Interviewer: What surface of the target does the binder cover?

Designer: A largely hydrophobic patch on a BrnT family toxin from Hyphomicrobiales, formed by a helix, the following loop and neighbouring strands. The 93-residue minibinder covers it mainly with its third and fourth helices. All the structures and outcomes here come from computation, not measurement.

Interviewer: The target sequence is: MAQRRRRTSRSTALAFETAARVFADPFVLIEQDRIEGGEQRWQALGSVDGLAILLVAHTVYEVIRIISARKADPRERRRYEEEL

The starting binder is: NAEELYRQIMEQMEKGNSEAVIELLEELFDEFEKMLEELAEEYGLSPEMVAFVRELMRISKKAALDVFEKGEATPKQKRAVRGYLEFFMSLLQ

Predicted complex (target, then binder):
Amino acid sequence: MAQRRRRTSRSTALAFETAARVFADPFVLIEQDRIEGGEQRWQALGSVDGLAILLVAHTVYEVIRIISARKADPRERRRYEEEL
Amino acid sequence: NAEELYRQIMEQMEKGNSEAVIELLEELFDEFEKMLEELAEEYGLSPEMVAFVRELMRISKKAALDVFEKGEATPKQKRAVRGYLEFFMSLLQ
Repeated sequence: MAQRRRRTSRSTALAFETAARVFADPFVLIEQDRIEGGEQRWQALGSVDGLAILLVAHTVYEVIRIISARKADPRERRRYEEEL
Repeated sequence: NAEELYRQIMEQMEKGNSEAVIELLEELFDEFEKMLEELAEEYGLSPEMVAFVRELMRISKKAALDVFEKGEATPKQKRAVRGYLEFFMSLLQ
């Protein structure tokens, strides 16, 4: 029941900024996850400031509903780097 | 239509015809912009969401054009371009 309005707003803005940087990576790895009903999940692995970042986007009814970004874990990082 | 342009881009990328890819990319992103405008009106997308998607399209277009303006794309660069296009085709259709 915690109110996270300010933190959610800051997290959302950070996710949008990070998304732009991930999409600017000419070696970005973008893949569609499973499609169920009207929802699609997309993952993008890219390098931002030398760090491998995983971006996750959910699309519902032709709109991006949720975007989150986090540091890639070691397996995800190797997947990004291995395709070099 | 976007699907046809996408197929032509994939074909020309595999042929190494970077100049053709550049021209087709310009056309496809113009089509994406039209699709975004139609989607925004149909679903009442917020101006913030529209601006965000447009920014991603602009960034992706620049990244893709930069690849082919320098010559033939590497396999990893081709994979990135394919990913951008598939994402926008899915998002905007």

What does the binder mutation Y43E do?

Designer: It is predicted to be neutral, so the starting design remains the incumbent, our best so far. In helix 2, a tyrosine grazing target E62 becomes a like charge beside it, at no evident cost.

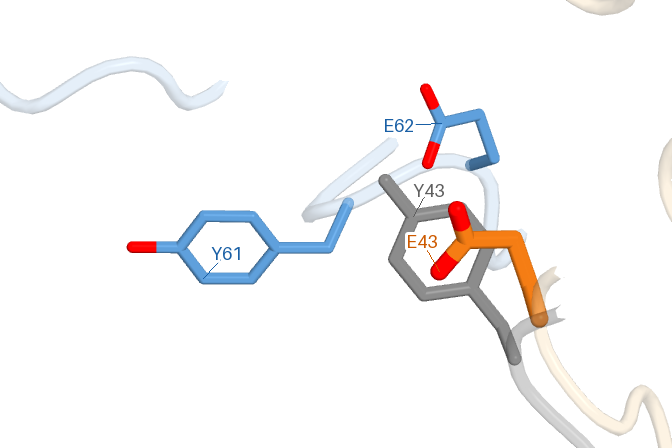
Y43E near target Y61 and E62, with the old side chain gray, the new one orange and target residues blue. The close-ups each come from a single predicted structure, whose polar contacts are dashed; the text follows the consensus of the predictions, so the two can differ.

Interviewer: And S18D?

Designer: Predicted affinity increases, and this mutant becomes the incumbent. Neither residue at this helix 2 position keeps contact with the target, so contacts don't explain the gain.

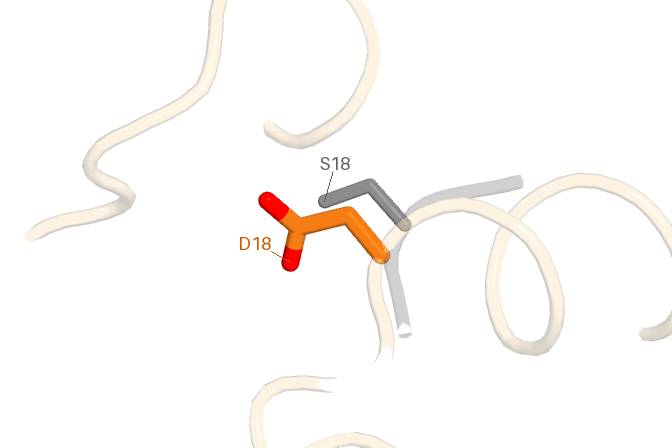
S18D, with no target residue near enough to draw.

Interviewer: What about L39G, L45F and I59L together?

Designer: The modelled interface deteriorates sharply. In helix 3, I59 rests against target A20, F23 and A24, whereas leucine misses F23. Loop position 45 still meets target V63, and position 39 has no lasting contact either way. Lost packing or a helix loosened by glycine could be responsible.

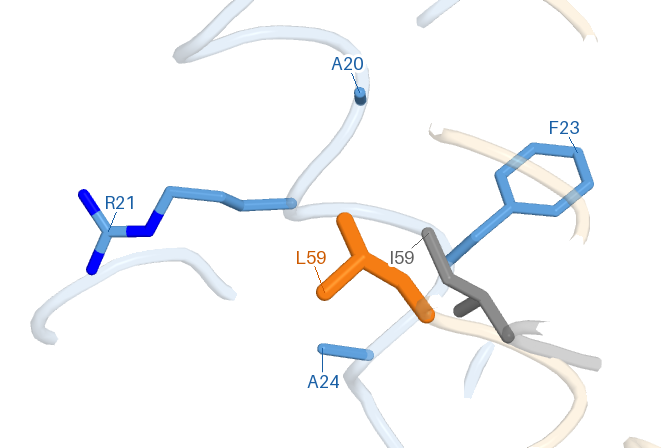
I59L beside target A20, R21, F23 and A24.

Interviewer: How do R79M, S90M and L91F fare?

Designer: They are predicted to be strongly deleterious, and the mutant can't be placed reliably. In the incumbent's helix 4, R79 hydrogen-bonds to the backbone of target F27, S90 bonds to target Q40, and L91 nestles against target T59, V63 and I64. Methionine side chains can't donate those bonds, which may contribute.

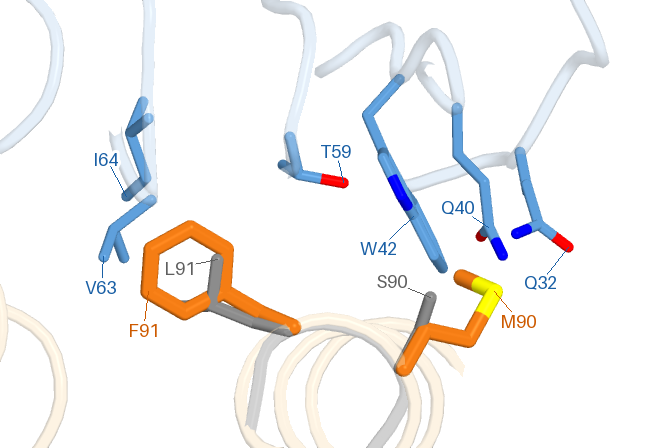
L91F and S90M overlaid on the earlier pose, with target Q32, Q40, W42, T59, V63 and I64.

Interviewer: What comes of E26K, Y43E, A63V and Q77E?

Designer: This mutant is superior by the score, and all four mutations carry forward. In helix 3, valine reaches target A24 and P26, which alanine doesn't engage. Position 77 stays against target F27, while K26 and E43 make no stable contact. The added hydrophobic packing is a plausible cause, though it isn't tested alone.

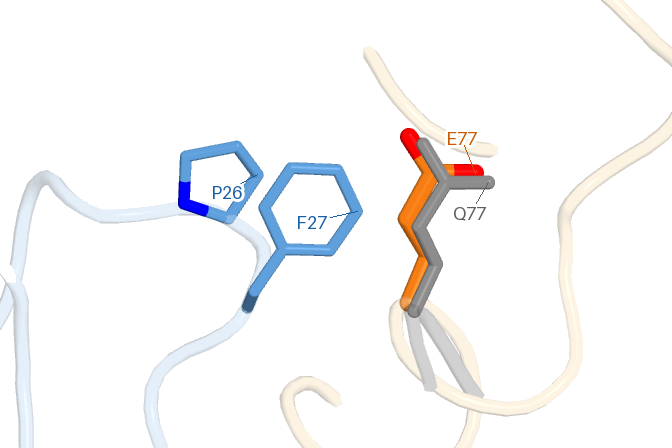
Q77E beside target P26 and F27.

Interviewer: And F52V, R79Q, F87R and S90G?

Designer: Predicted affinity decreases steeply, with no trustworthy pose. The incumbent's F52 covers target F16, A19 and I67, and its F87 covers target F23 and W42. Shrinking one ring to valine and swapping the other for a charge probably undermines that packing. Glycine also removes the hydroxyl that bonds to target Q40.

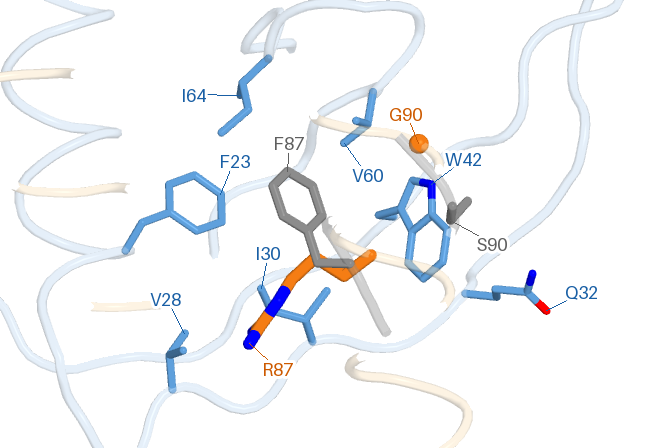
F87R and S90G with target F23, V28, I30, Q32, W42, V60 and I64.

Interviewer: What about K76F, A80Y, E86W and L91M?

Designer: They are predicted to impair binding severely, leaving the placement uncertain. Binder K76 hydrogen-bonds to the backbone of target E81 and E82, which phenylalanine can't do. Binder A80 fits against target F27 and V28, where tyrosine may lack room.

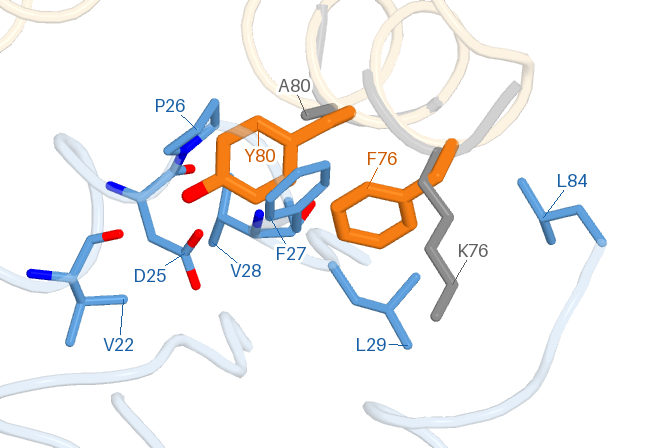
K76F and A80Y overlaid on the earlier pose, with target V22, D25, P26, F27, V28, L29 and L84.

Interviewer: What does E77I do alone?

Designer: The modelled interface deteriorates greatly. Both side chains lie against target F27, but further along helix 4, binder Y84 loses its packing and backbone hydrogen bond with target F23. Whether that causes the drop is unclear.

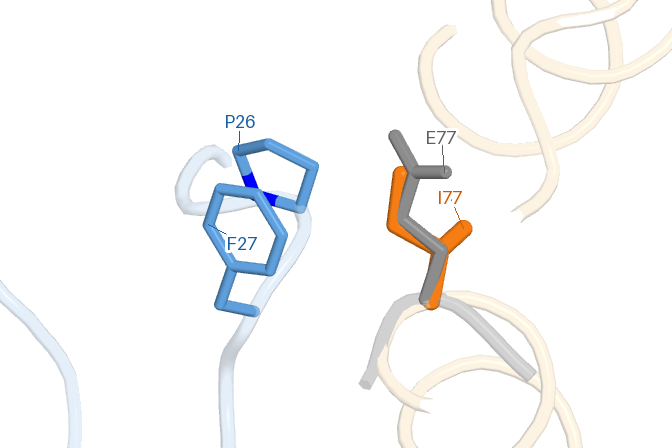
E77I beside target P26 and F27.

Interviewer: And R79I?

Designer: It is far inferior by the score. Arginine lies along target L29 and L84, while isoleucine only brushes L29, and binder L91 also leaves target I64. Arginine's reach seems to matter more here than added hydrophobicity.

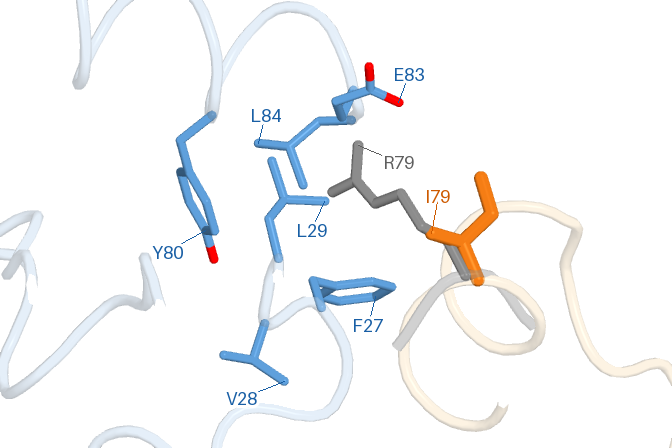
R79I with target F27, V28, L29, Y80, E83 and L84.

Interviewer: How about L39I, F52L, E77R and A80Q?

Designer: Predicted affinity decreases sharply. Glutamine gains hydrogen bonds to the backbone of target D25 and P26, but positions 77 and 80 both leave target F27. Binder L52 misses target A19, and binder V63 loses target A24 and P26. The new bonds apparently don't repay the lost packing.

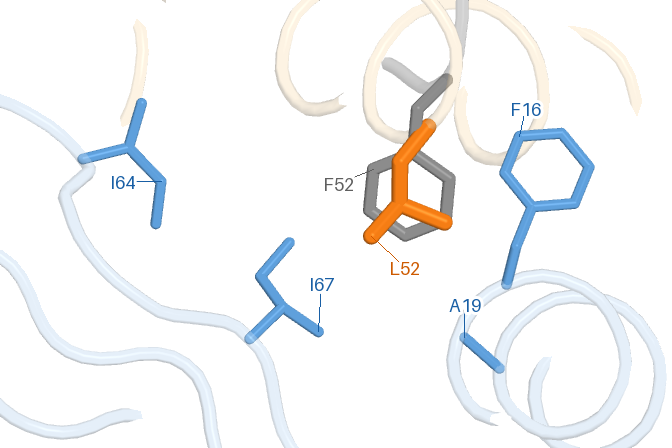
F52L with target F16, A19, I64 and I67.

Interviewer: What happens with M49F, R79F and L91M?

Designer: The combination is predicted to be deleterious. All three positions keep their partners, and F49 adds target F16. Binder E43 replaces L45 against target V63. These contacts offer no clear explanation.

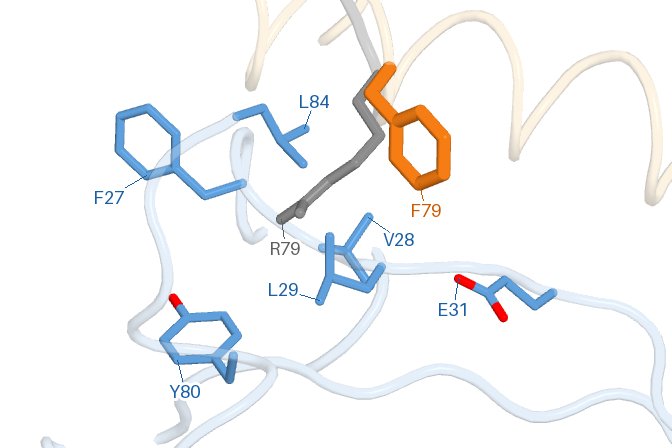
R79F with target F27, V28, L29, E31, Y80 and L84.

Interviewer: And M49V?

Designer: Predicted affinity is about unchanged, so the incumbent stays. The shorter side chain in helix 3 gives up target I64, suggesting that contact is dispensable. Binder Y84 also loses its hold on target F23 and V28, so the similar loss with E77I probably doesn't explain that mutant's drop by itself.

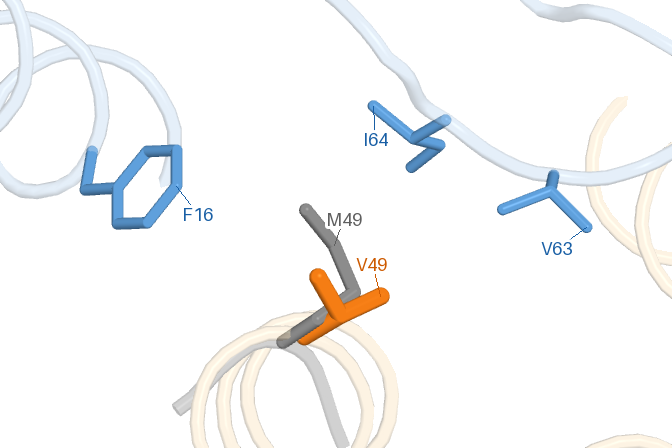
M49V with target F16, V63 and I64.

Interviewer: What do M57I, V67I and E72D do?

Designer: The modelled interface improves, making this mutant the incumbent. Isoleucine is one carbon larger than valine, and at position 67 in helix 3 it reaches target P26. Binder L39 also gains contact with target E62, while positions 57 and 72 stay off the interface. Covering the proline ring may help, but the credit belongs to the set.

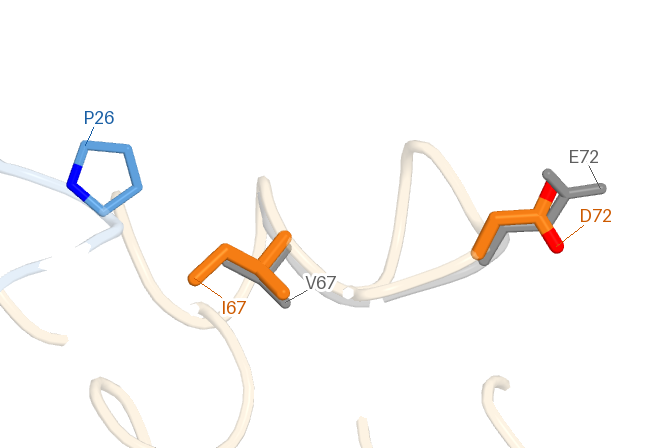
V67I and E72D with target P26.

Interviewer: What about R58K, V63N and E86R?

Designer: They are predicted to impair binding. Asparagine trades valine's packing on target A24 and P26 for hydrogen bonds to the backbone of target F23 and A24, and binder I67 loses P26 too. Positions 58 and 86 make little or no contact, so I suspect this spot prefers a nonpolar cover.

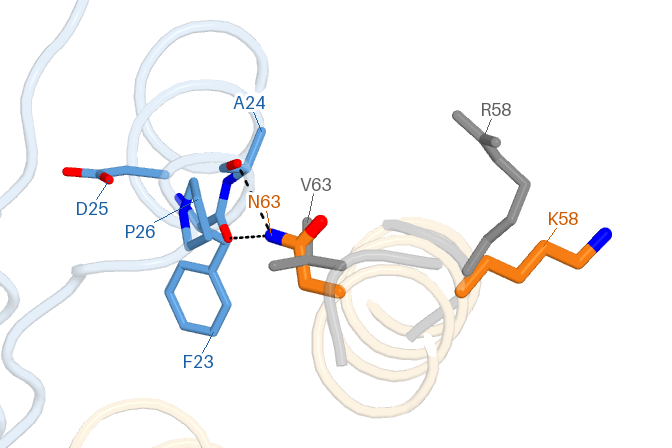
V63N and R58K with target F23, A24, D25 and P26.

Interviewer: And E77R, Y84Q and F88N?

Designer: That mutant is markedly inferior by the score. Positions 77 and 84 keep their partners, while position 88 loses a glancing touch on target F23. Binder I67 and P75 come away from target P26 and L84, respectively. A new salt bridge from binder R79 to target E83 doesn't rescue it, and no single cause stands out.

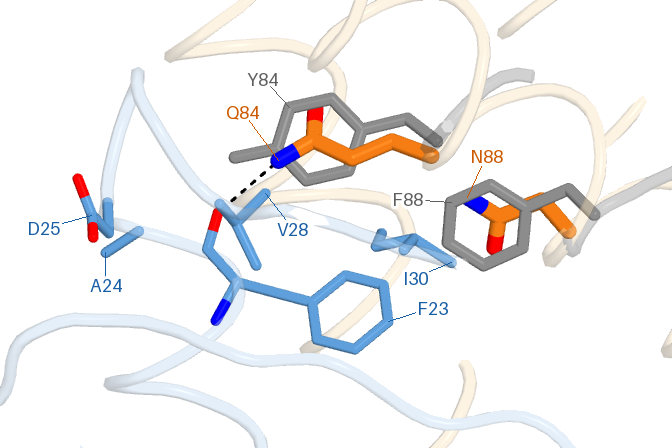
Y84Q and F88N with target F23, A24, D25, V28 and I30.

Interviewer: How do L39D, L56F, A80W and Q93R fare?

Designer: Predicted affinity decreases greatly, and no dependable pose emerges. Tryptophan may overfill alanine's place against target F27 and V28, as may phenylalanine where leucine meets target A19 and F23. Aspartate would also bring a like charge toward target E62.

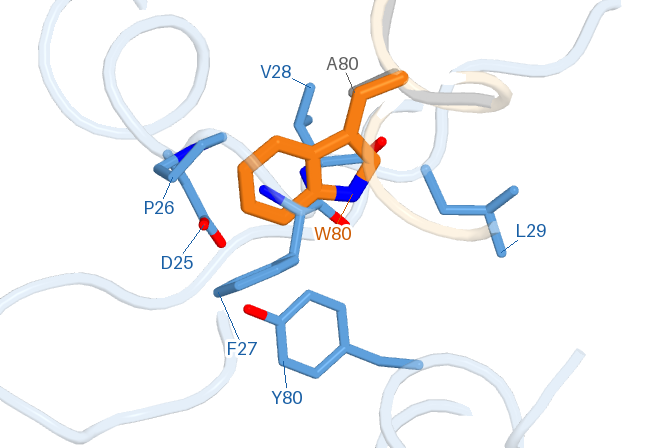
A80W overlaid on the earlier pose, with target D25, P26, F27, V28, L29 and Y80.

Interviewer: What about M49F, R79Y and F88L?

Designer: They are predicted to be highly deleterious. The original residues meet target I64, then L29 and L84, and, lightly, F23, but the mutant's pose is too uncertain to compare. Both mutants with rings at 49 and 79 do poorly, though neither isolates a position.

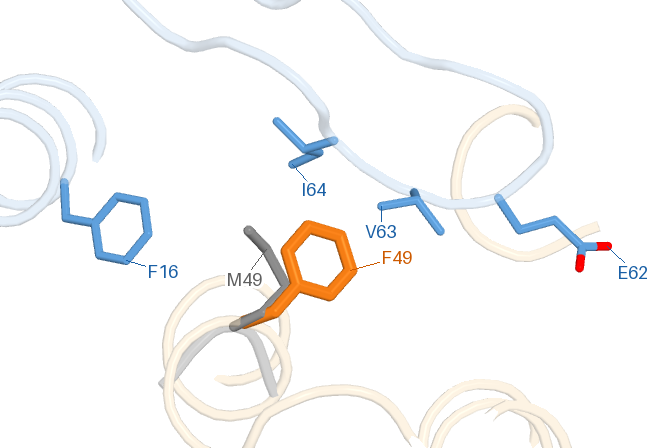
M49F overlaid on the earlier pose, with target F16, E62, V63 and I64.

Interviewer: And E48V, F52V, L56I and V63F?

Designer: The modelled interface deteriorates badly, with no convincing placement. These mutations reshape the face of helix 3 that covers target F16, A19, F23, A24 and P26. Every replacement is hydrophobic, which suggests that shape matters too, or that the added beta-branched residues weaken the helix.

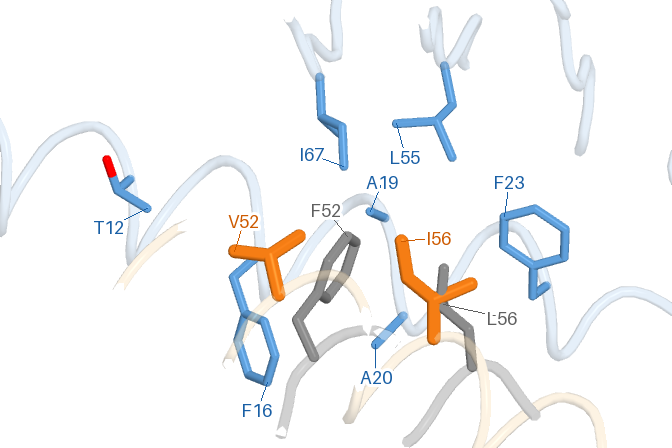
F52V and L56I with target T12, F16, A19, A20, F23, L55 and I67.

Interviewer: What comes of I59R, T74I, E77L and G83N?

Designer: They are predicted to impair binding heavily, and the pose is unresolved. Arginine would put a charge where isoleucine covers target A20, F23 and A24. E77L, beside target F27, also resembles the unfavorable E77I. Either could contribute.

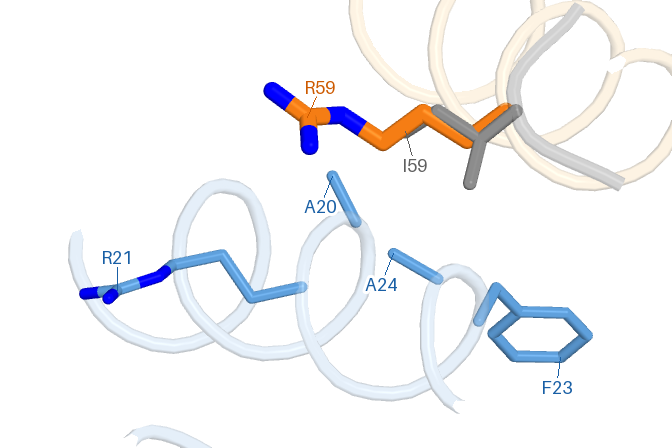
I59R with target A20, R21, F23 and A24.

Interviewer: Which design comes out best overall?

Designer: The one carrying S18D, E26K, Y43E, M57I, A63V, V67I, E72D and Q77E. It is far superior to the start by the score, and its interface is confidently predicted.

Its sequence is: NAEELYRQIMEQMEKGNDEAVIELLKELFDEFEKMLEELAEEEGLSPEMVAFVRELIRISKKVALDIFEKGDATPKEKRAVRGYLEFFMSLLQ

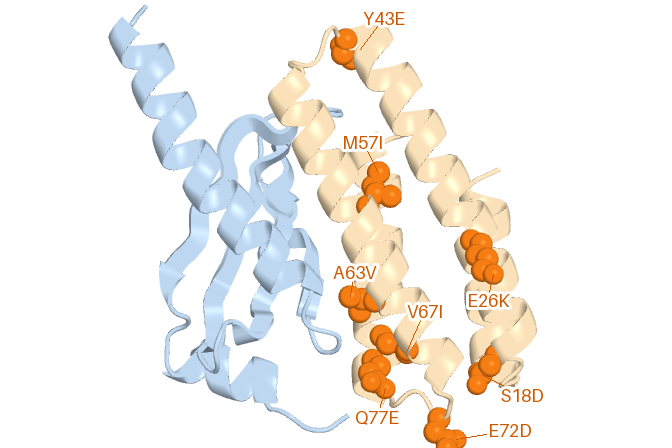
The final complex, with the target pale blue, the binder pale orange and side chains that differ from the start as orange spheres.

Interviewer: So what does this target want from a binder?

Designer: The predictions favor a fitted hydrophobic face on helix 3. That means an aromatic F52 against target F16, A19, I64 and I67, aliphatic L56 and I59 around target F23, and modest nonpolar side chains, V63 and I67, over target P26.

On helix 4, they favor a small A80 against target F27 and V28, aromatic Y84 and F87 around target F23, and nonpolar L91 on target I64. Polar residues border these: K76 bonds to the target's C-terminal backbone, E77 lies on target F27, the long R79 spans target L29 and L84, and S90 bonds to target Q40.

They argue most directly against isoleucine at binder positions 77 and 79. Less certainly, because the mutations come in groups, they disfavor bulk at 80, smaller residues at 52, charge at 59 or 87, and giving up nonpolar packing on the target's P26 and F27 to gain hydrogen bonds.